# Fitting an antibody Fv to a helical face of an MmcQ/YjbR protein

The site on this MmcQ/YjbR family DNA-binding protein from Myxococcota posed a mixed chemical problem. Its helices and loops presented hydrophobic side chains among acidic and basic ones, so a binder had to cover the greasy surface without burying charges that lacked partners. All structures and binding outcomes here came from computation, and none was measured.

Target sequence: MRPVSTRDAAAVARLRTLCLALPEANERVSHGEPTWFAGKGRVFAMLDNHHHGSEHLSVWLPMPPDLQDTLVAADSTRFFRPPYVGSAGWIGVVLDRRPDWELIGKLLREAFVHVAGARLRAKLDRPSPT

Starting Fv: VH: EVQLVESGGGLVQPGRSLRLSCAASGFTGYIYYAHWARQVPGKGLEWVSGILEILDKIEYADSVKGRFAMSRDNAKNSLYLEMNSLRTEDTALYYCAKYYVFYVGDSLYIKEVWGQGTTVTVSS VL: DIQMTQSPSSLSASVGDRVTITCRASQSIKSQLSWYQQKPGKAPKLLINSASTLQSGVPPWFSGSGSGTDFTLTISSLQPEDFATYYCQQRFLPRWTFGQGTKVEIK

A model of the two together, with the target as the first chain:
Amino acid sequence: MRPVSTRDAAAVARLRTLCLALPEANERVSHGEPTWFAGKGRVFAMLDNHHHGSEHLSVWLPMPPDLQDTLVAADSTRFFRPPYVGSAGWIGVVLDRRPDWELIGKLLREAFVHVAGARLRAKLDRPSPT
Amino acid sequence: EVQLVESGGGLVQPGRSLRLSCAASGFTGYIYYAHWARQVPGKGLEWVSGILEILDKIEYADSVKGRFAMSRDNAKNSLYLEMNSLRTEDTALYYCAKYYVFYVGDSLYIKEVWGQGTTVTVSS
Amino acid sequence: DIQMTQSPSSLSASVGDRVTITCRASQSIKSQLSWYQQKPGKAPKLLINSASTLQSGVPPWFSGSGSGTDFTLTISSLQPEDFATYYCQQRFLPRWTFGQGTKVEIK
């Protein structure tokens, strides 16, 4: 695993906290980077620490159809098409330029819902008591 | 099954205001887009305003910018369009629409739902 | 703003005909184009999203193609229920402009 700066370490720690707060989320190293899985299922987040010639620390997230193009068109300074998985609709989210952690939390939840099975999705979609 | 119902239309004089509502009912998924469109009878569709929900970013057509304000109340599953300084050219049937992403088992579905519209007539 | 030009503005066709409607954007919208069907007195119905993705419940004789600036809606065998007005809409930038519409009438 590649060392990170003190600033980047804080971003990775915050990302880890948000990922692990999701139902049955777990962390493993995949391709040399921290990677988060929905239970025994699929990846919903993968850290990229400058591995692919990138100038930025980023997290790669699977997204439902159309959201990649929409987000990149809306703000190409925060969102990009990552290598390898970009053709499958994943987005990259920049983490080392004043990240918006509320937005990142929403995107992580969206990515989780996209890859999770019905059982895990139900844990996020429970009706509010009212 | 999601249904959208617009309300708040009516006959008003130029310069007055109206507030349109769009209430959603039925099963809901994640909403990615919501928008208002309008249609003059016998004419084409015109986009009025919309929101990309995840970014909380609202945009307006140039013809209404500064006069109309879109908002939402997520607790009530409702969209609003506050229309001020109304002009005769704002006369139209107003639709709301929401773009949903939802899951059934392991399958992903995308659906855009439109209401039946509410009529706004601006006339002296 | 991105201008959307549909062609033709109207056409007459018979049941079973192949119908082609085109939509041209004033700049590249990649694949972010939707096609709608609207029948008299009804709200628009989304047929195709992302240029070519057929929506659930839409008959298989509808198809969409194109990217960049030039897009096509094809009805491979027109059915009685397909006489309607068709609109394209770009979804690339938040001012999601519509084309002016194409009315498909019975011959």

H: and L: mark the binder's heavy and light chains, and target residues carry no prefix. Numbering is sequential along each chain. Each variant was built on and compared with the template, the best design up to that point.

## 1. H:Y32→Q/L:K30→R

What H:Y32→Q/L:K30→R produced was tighter predicted binding, and the variant became the template. H:Y32 had lain against P64, L67 and E110, hydrogen bonding to the last, whereas glutamine only grazed that surface. In CDR-L1, arginine remained near the like-charged R81 but formed a salt bridge with D69. That pairing may have outweighed the lost aromatic contacts, though neither mutation was tested alone.

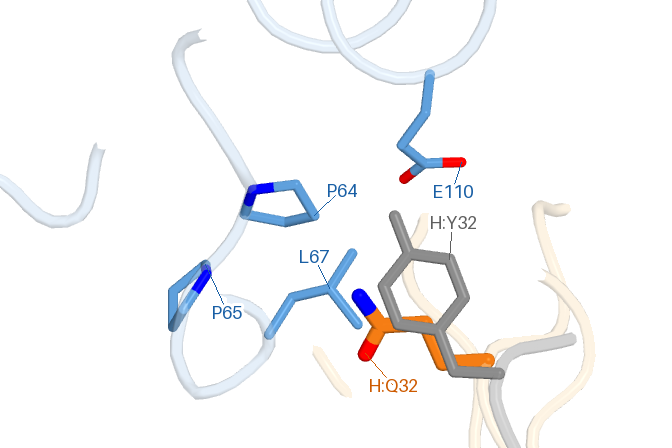
H:Y32→Q is shown beside P64, P65, L67 and E110, with the old side chain gray, the new one orange and target residues blue. Only one of the repeated predictions is pictured each time, with dashes for its possible hydrogen bonds; the text counts only contacts that most of the models share.

## 2. L:L93→T/L:W96→R

The prediction placed L:L93→T/L:W96→R above the template, and both CDR-L3 mutations were kept. Threonine touched A73 as leucine had, and arginine brushed T70 where tryptophan had made no lasting contact. Hydrogen bonds shifted elsewhere: L:Q32 traded T70 for D69, and backbone bonds appeared from H:I54 to K106 and from L:R91 to T70. The benefit may therefore have been indirect.

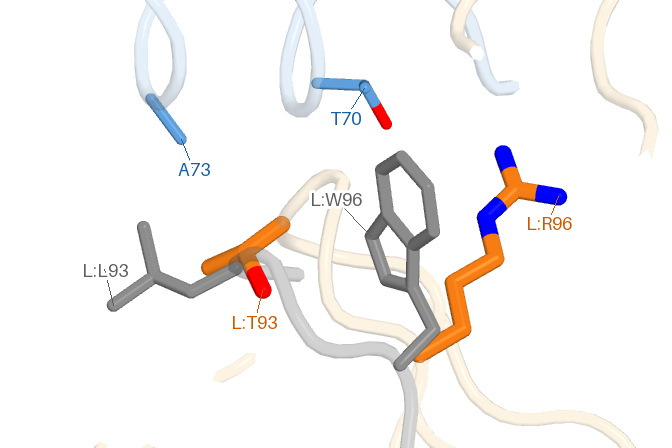
L:L93→T/L:W96→R is shown with T70 and A73.

## 3. L:S50→Y/L:F92→E

Carrying L:S50→Y/L:F92→E, the Fv was expected to bind far less readily, so the template stood. Tyrosine preserved the CDR-L2 hydrogen bond to D66 and added packing against P65. Glutamate, however, gave up the phenylalanine's contact with D69, and both recently gained backbone bonds disappeared. A carboxylate near the acidic D69 was a plausible liability.

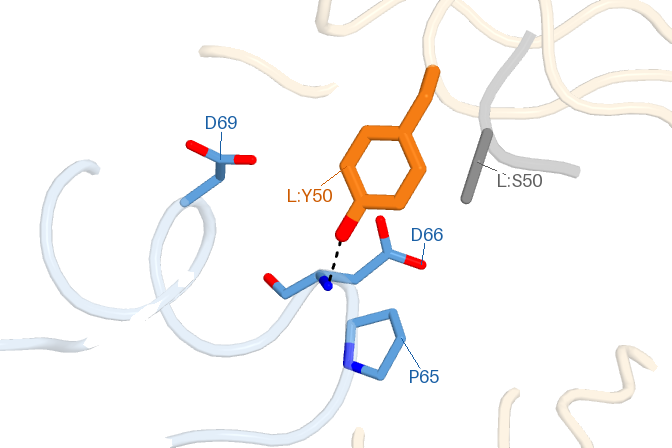
L:S50→Y is shown with P65, D66 and D69.

## 4. H:E53→K/H:I54→Q/L:F92→H

The computed verdict on H:E53→K/H:I54→Q/L:F92→H was strongly affinity-reducing. In CDR-H2, H:I54 had rested against K106, L107 and E110. Glutamine reached L67 and L107 but lost K106, backbone bond included. H:E53 had been peripheral, and histidine still met D69, so suspicion fell mainly on placing a polar amide among leucines.

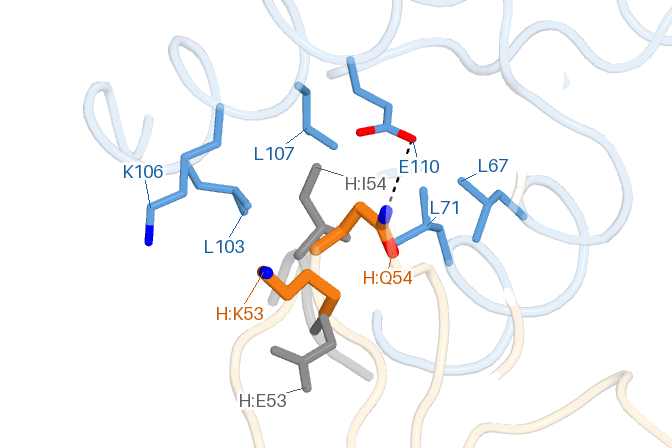
H:E53→K/H:I54→Q is shown with L67, K106, L107 and E110.

## 5. L:Q32→H/L:P94→F

Per the model, L:Q32→H/L:P94→F probably lowered affinity. Histidine retained the glutamine's hydrogen bonds to D66 and D69. Proline had fitted against T70 and A74, while the larger phenylalanine scarcely reached T70. Hydrogen bonds from H:I54, L:S50 and L:R91 also went, suggesting a wider disturbance in how the loops sat.

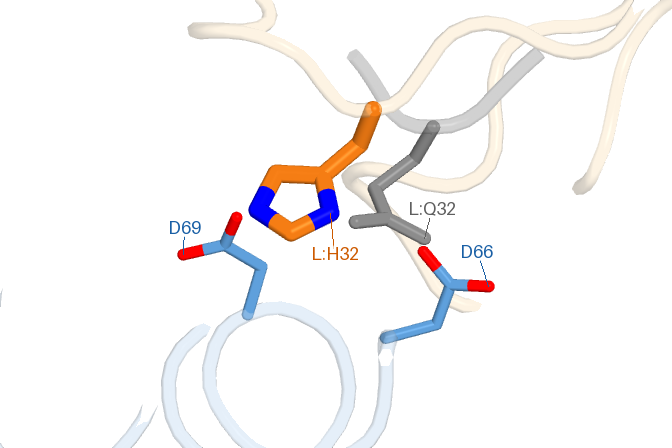
L:Q32→H is shown with D66 and D69.

## 6. H:Y99→L/L:R30→Q

H:Y99→L/L:R30→Q yielded weaker modelled binding. Leucine could not replace the tyrosine's hydrogen bond from CDR-H3 to D66, and glutamine touched D69 without the arginine's salt bridge. Each aspartate thus lost a polar partner, and either loss could have mattered.

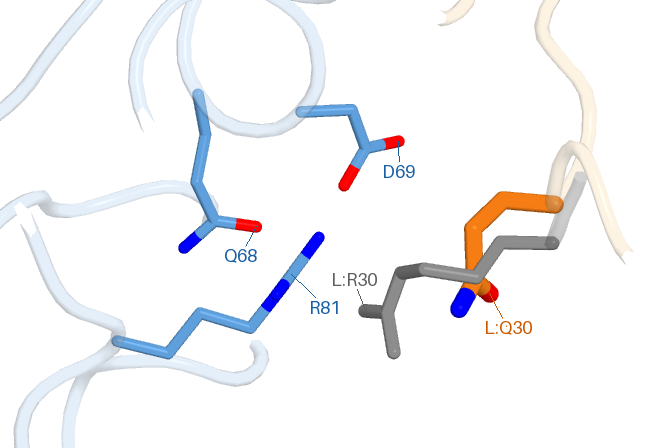
L:R30→Q is shown with Q68, D69 and R81.

## 7. H:Y103→I/L:R30→E/L:Q32→Y

The calculation put H:Y103→I/L:R30→E/L:Q32→Y far below the template. In CDR-H3, H:Y103 had covered V113, H114 and R121 and hydrogen bonded to H114, while both light-chain residues had engaged D69. The variant could not be placed reliably on the target, so its contacts were unknown. Losing the ring and reversing a charge beside D69 were both reasonable suspects.

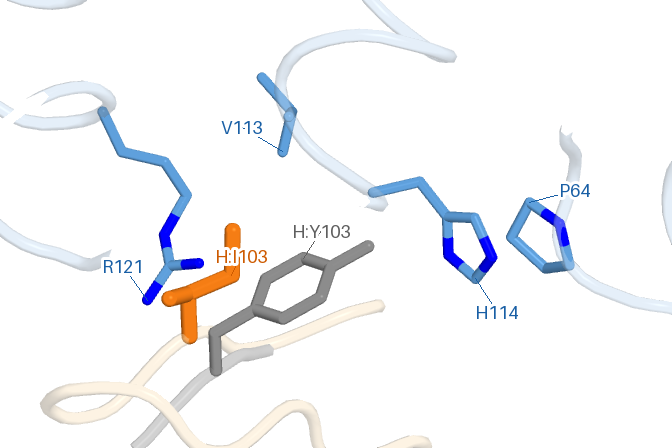
H:Y103→I is shown with P64, V113, H114 and R121.

## 8. H:I54→V/H:L55→F/L:F92→W

With H:I54→V/H:L55→F/L:F92→W, the binder was predicted to engage much less readily. Valine kept L107 and E110 but let go of K106. Phenylalanine added A74 to the leucine's patch of L71, F79 and L103, and tryptophan reached A73 as well as D69. The L:R91 backbone bond was lost. All three positions stayed hydrophobic, so shape seemed to matter more than added contact.

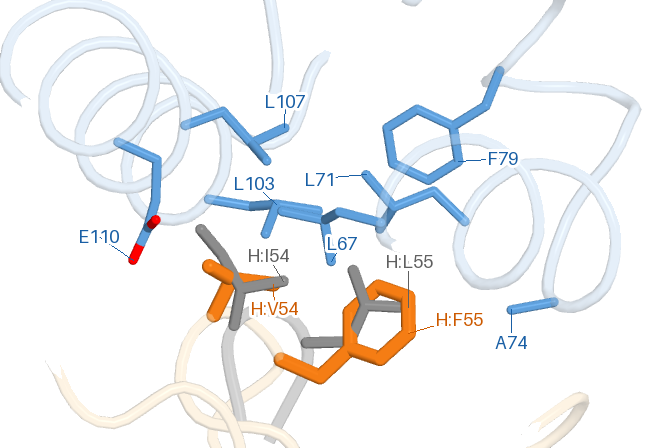
H:I54→V/H:L55→F is shown with L71, A74, F79, L103, L107 and E110.

## 9. L:Q32→Y/L:F92→V

L:Q32→Y/L:F92→V registered as affinity-reducing in the model. Tyrosine lay against D66 and D69 without the glutamine's hydrogen bonds, and valine, like phenylalanine, touched D69. Covering carboxylates without bonding to them probably carried a desolvation cost, although the smaller valine may have contributed.

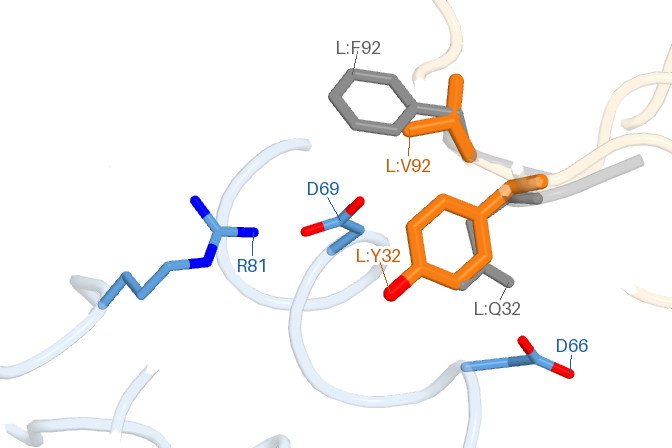
L:Q32→Y/L:F92→V is shown with D66, D69 and R81.

## 10. H:I54→R/L:F92→V

According to the model, H:I54→R/L:F92→V probably cut affinity sharply. Arginine gained a salt bridge with E110 but surrendered the isoleucine's packing and backbone bond at K106. Valine again kept the D69 contact. The result fitted a preference for isoleucine in CDR-H2, with the caveat that every replacement of H:I54 had come with one of L:F92.

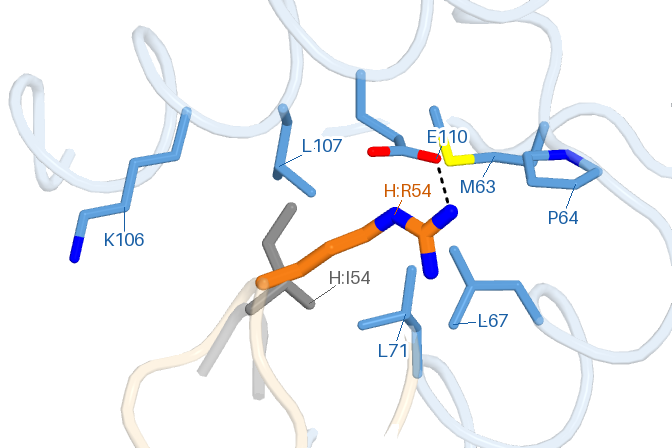
H:I54→R is shown with L67, K106, L107 and E110.

## 11. H:Q32→R/H:E53→M

H:Q32→R/H:E53→M left predicted binding essentially unaltered, and the template was retained. Arginine exchanged a hydrogen bond to the P65 backbone for a salt bridge with D66 and contact with L67, while methionine stayed peripheral. Elsewhere H:D106 paired with R121, but H:Y99 and H:Y103 lost their bonds to D66 and H114. Gains and losses apparently cancelled.

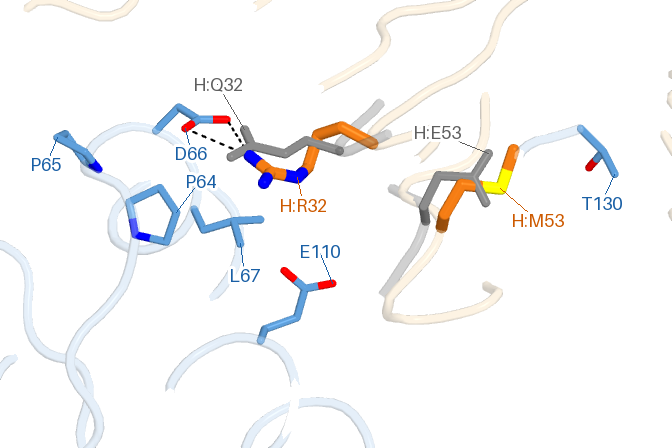
H:Q32→R/H:E53→M is shown with P65, D66, L67 and T130.

## 12. H:Y30→R/L:L33→V/L:P94→I

Modelling ranked H:Y30→R/L:L33→V/L:P94→I above the template, and all three were carried forward. In CDR-H1, arginine preserved the tyrosine's contact with V113 and added salt bridges to E110 and D125. Neither L:L33 nor its replacement made steady contact, and isoleucine only skimmed T70 and A74, where proline had packed. The new ion pairs were the likeliest explanation, though they were not isolated.

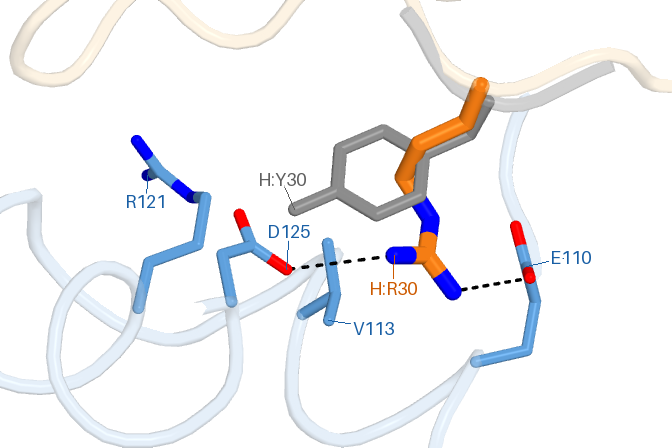
H:Y30→R is shown with E110, V113, R121 and D125.

## 13. H:L52→Y/L:Q32→H

Bearing H:L52→Y/L:Q32→H, the Fv was expected to bind far less readily than the new template. Histidine maintained the hydrogen bond to D69. Tyrosine kept the leucine's T70 contact and reached L67, but H:I54 lost its backbone bond to K106 and H:L55 left F79. The bulkier ring may have unseated CDR-H2, although histidine had also featured in an earlier loss.

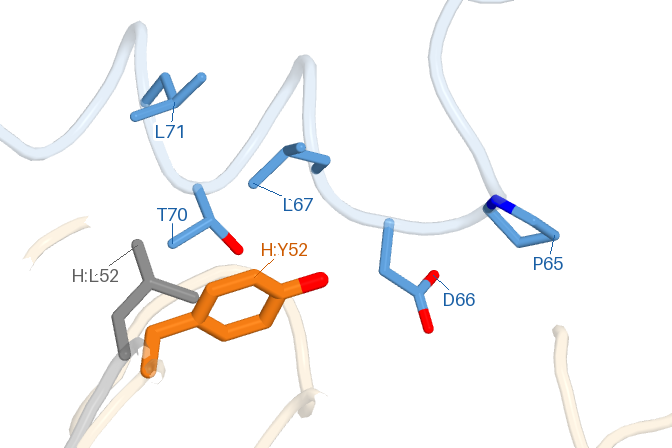
H:L52→Y is shown with L67, T70 and L71.

## 14. H:L55→F/H:Y103→D/L:I94→N

The prediction for H:L55→F/H:Y103→D/L:I94→N was strongly affinity-reducing. Aspartate paired with R121 but abandoned V113 and H114, probably a poor exchange for the tyrosine. Phenylalanine again added A74 while the H:I54 backbone bond disappeared, so it could have shared the blame. Asparagine, like isoleucine, hardly met the target.

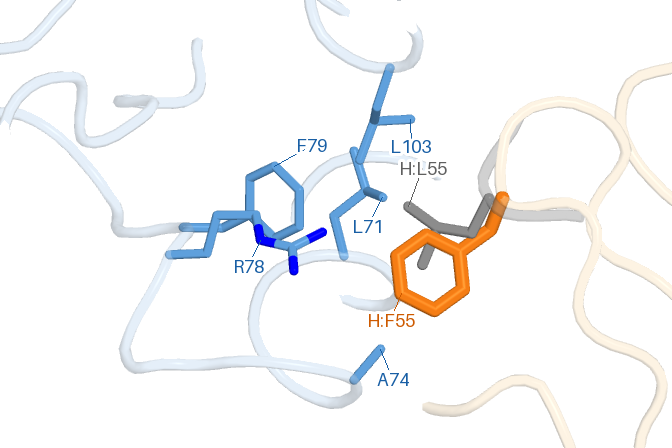
H:L55→F is shown with L71, A74, F79 and L103.

## 15. H:V104→S/L:F92→L

By the model's estimate, H:V104→S/L:F92→L probably made little difference to affinity, and it was not adopted. Serine, like valine, merely brushed R121. Leucine lost A73 but held D69 and made a backbone hydrogen bond to T70, suggesting that an aromatic ring was dispensable there.

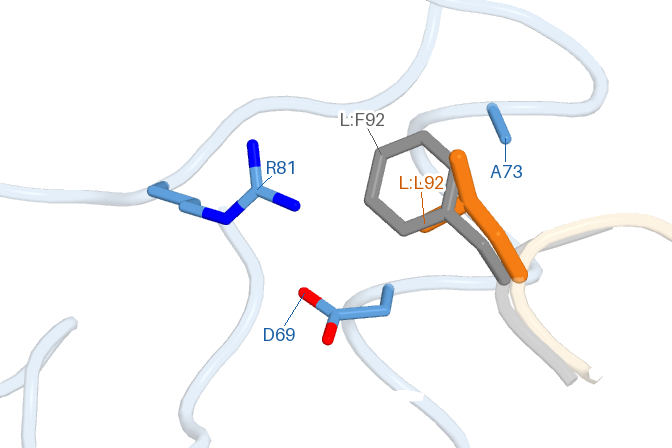
L:F92→L is shown with D69, A73 and R81.

## The best design and what the target favored

Variant 12 was the best overall, with far better predicted binding than the start and a confidently modelled interface. It carried H:Y30→R/H:Y32→Q and L:K30→R/L:L33→V/L:L93→T/L:P94→I/L:W96→R.

Final Fv: VH: EVQLVESGGGLVQPGRSLRLSCAASGFTGRIQYAHWARQVPGKGLEWVSGILEILDKIEYADSVKGRFAMSRDNAKNSLYLEMNSLRTEDTALYYCAKYYVFYVGDSLYIKEVWGQGTTVTVSS VL: DIQMTQSPSSLSASVGDRVTITCRASQSIRSQVSWYQQKPGKAPKLLINSASTLQSGVPPWFSGSGSGTDFTLTISSLQPEDFATYYCQQRFTIRRTFGQGTKVEIK

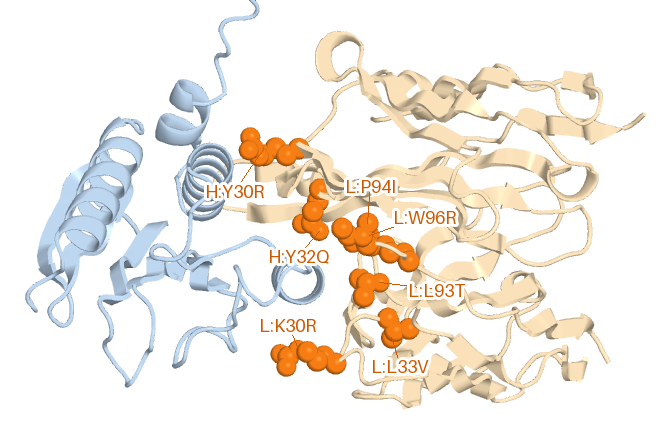
The final complex is shown with the target pale blue, the binder pale orange and side chains that differ from the start as orange spheres.

Because mutations always came in groups, the preferences at single positions remained inferences. The predictions favored cations and hydrogen-bond donors facing the target's acids: H:R30 at E110 and D125, L:R30 and L:Q32 at D69, and H:Y99, L:N49 and L:S50 around D66. They favored aliphatic side chains at H:L52, H:I54 and H:L55 against the surface formed by T70, L71, F79, L103, K106 and L107. A tyrosine, H:Y103, suited the span from V113 and H114 to R121, and L:F92 or a leucine in its place suited the contact with D69.

They disfavored variants that put aromatic bulk or polar groups at those three CDR-H2 positions, replaced H:Y103, removed polar partners from D66 and D69, or set an acid beside D69. An extra contact or salt bridge generally did not improve predicted binding when the existing fit was lost.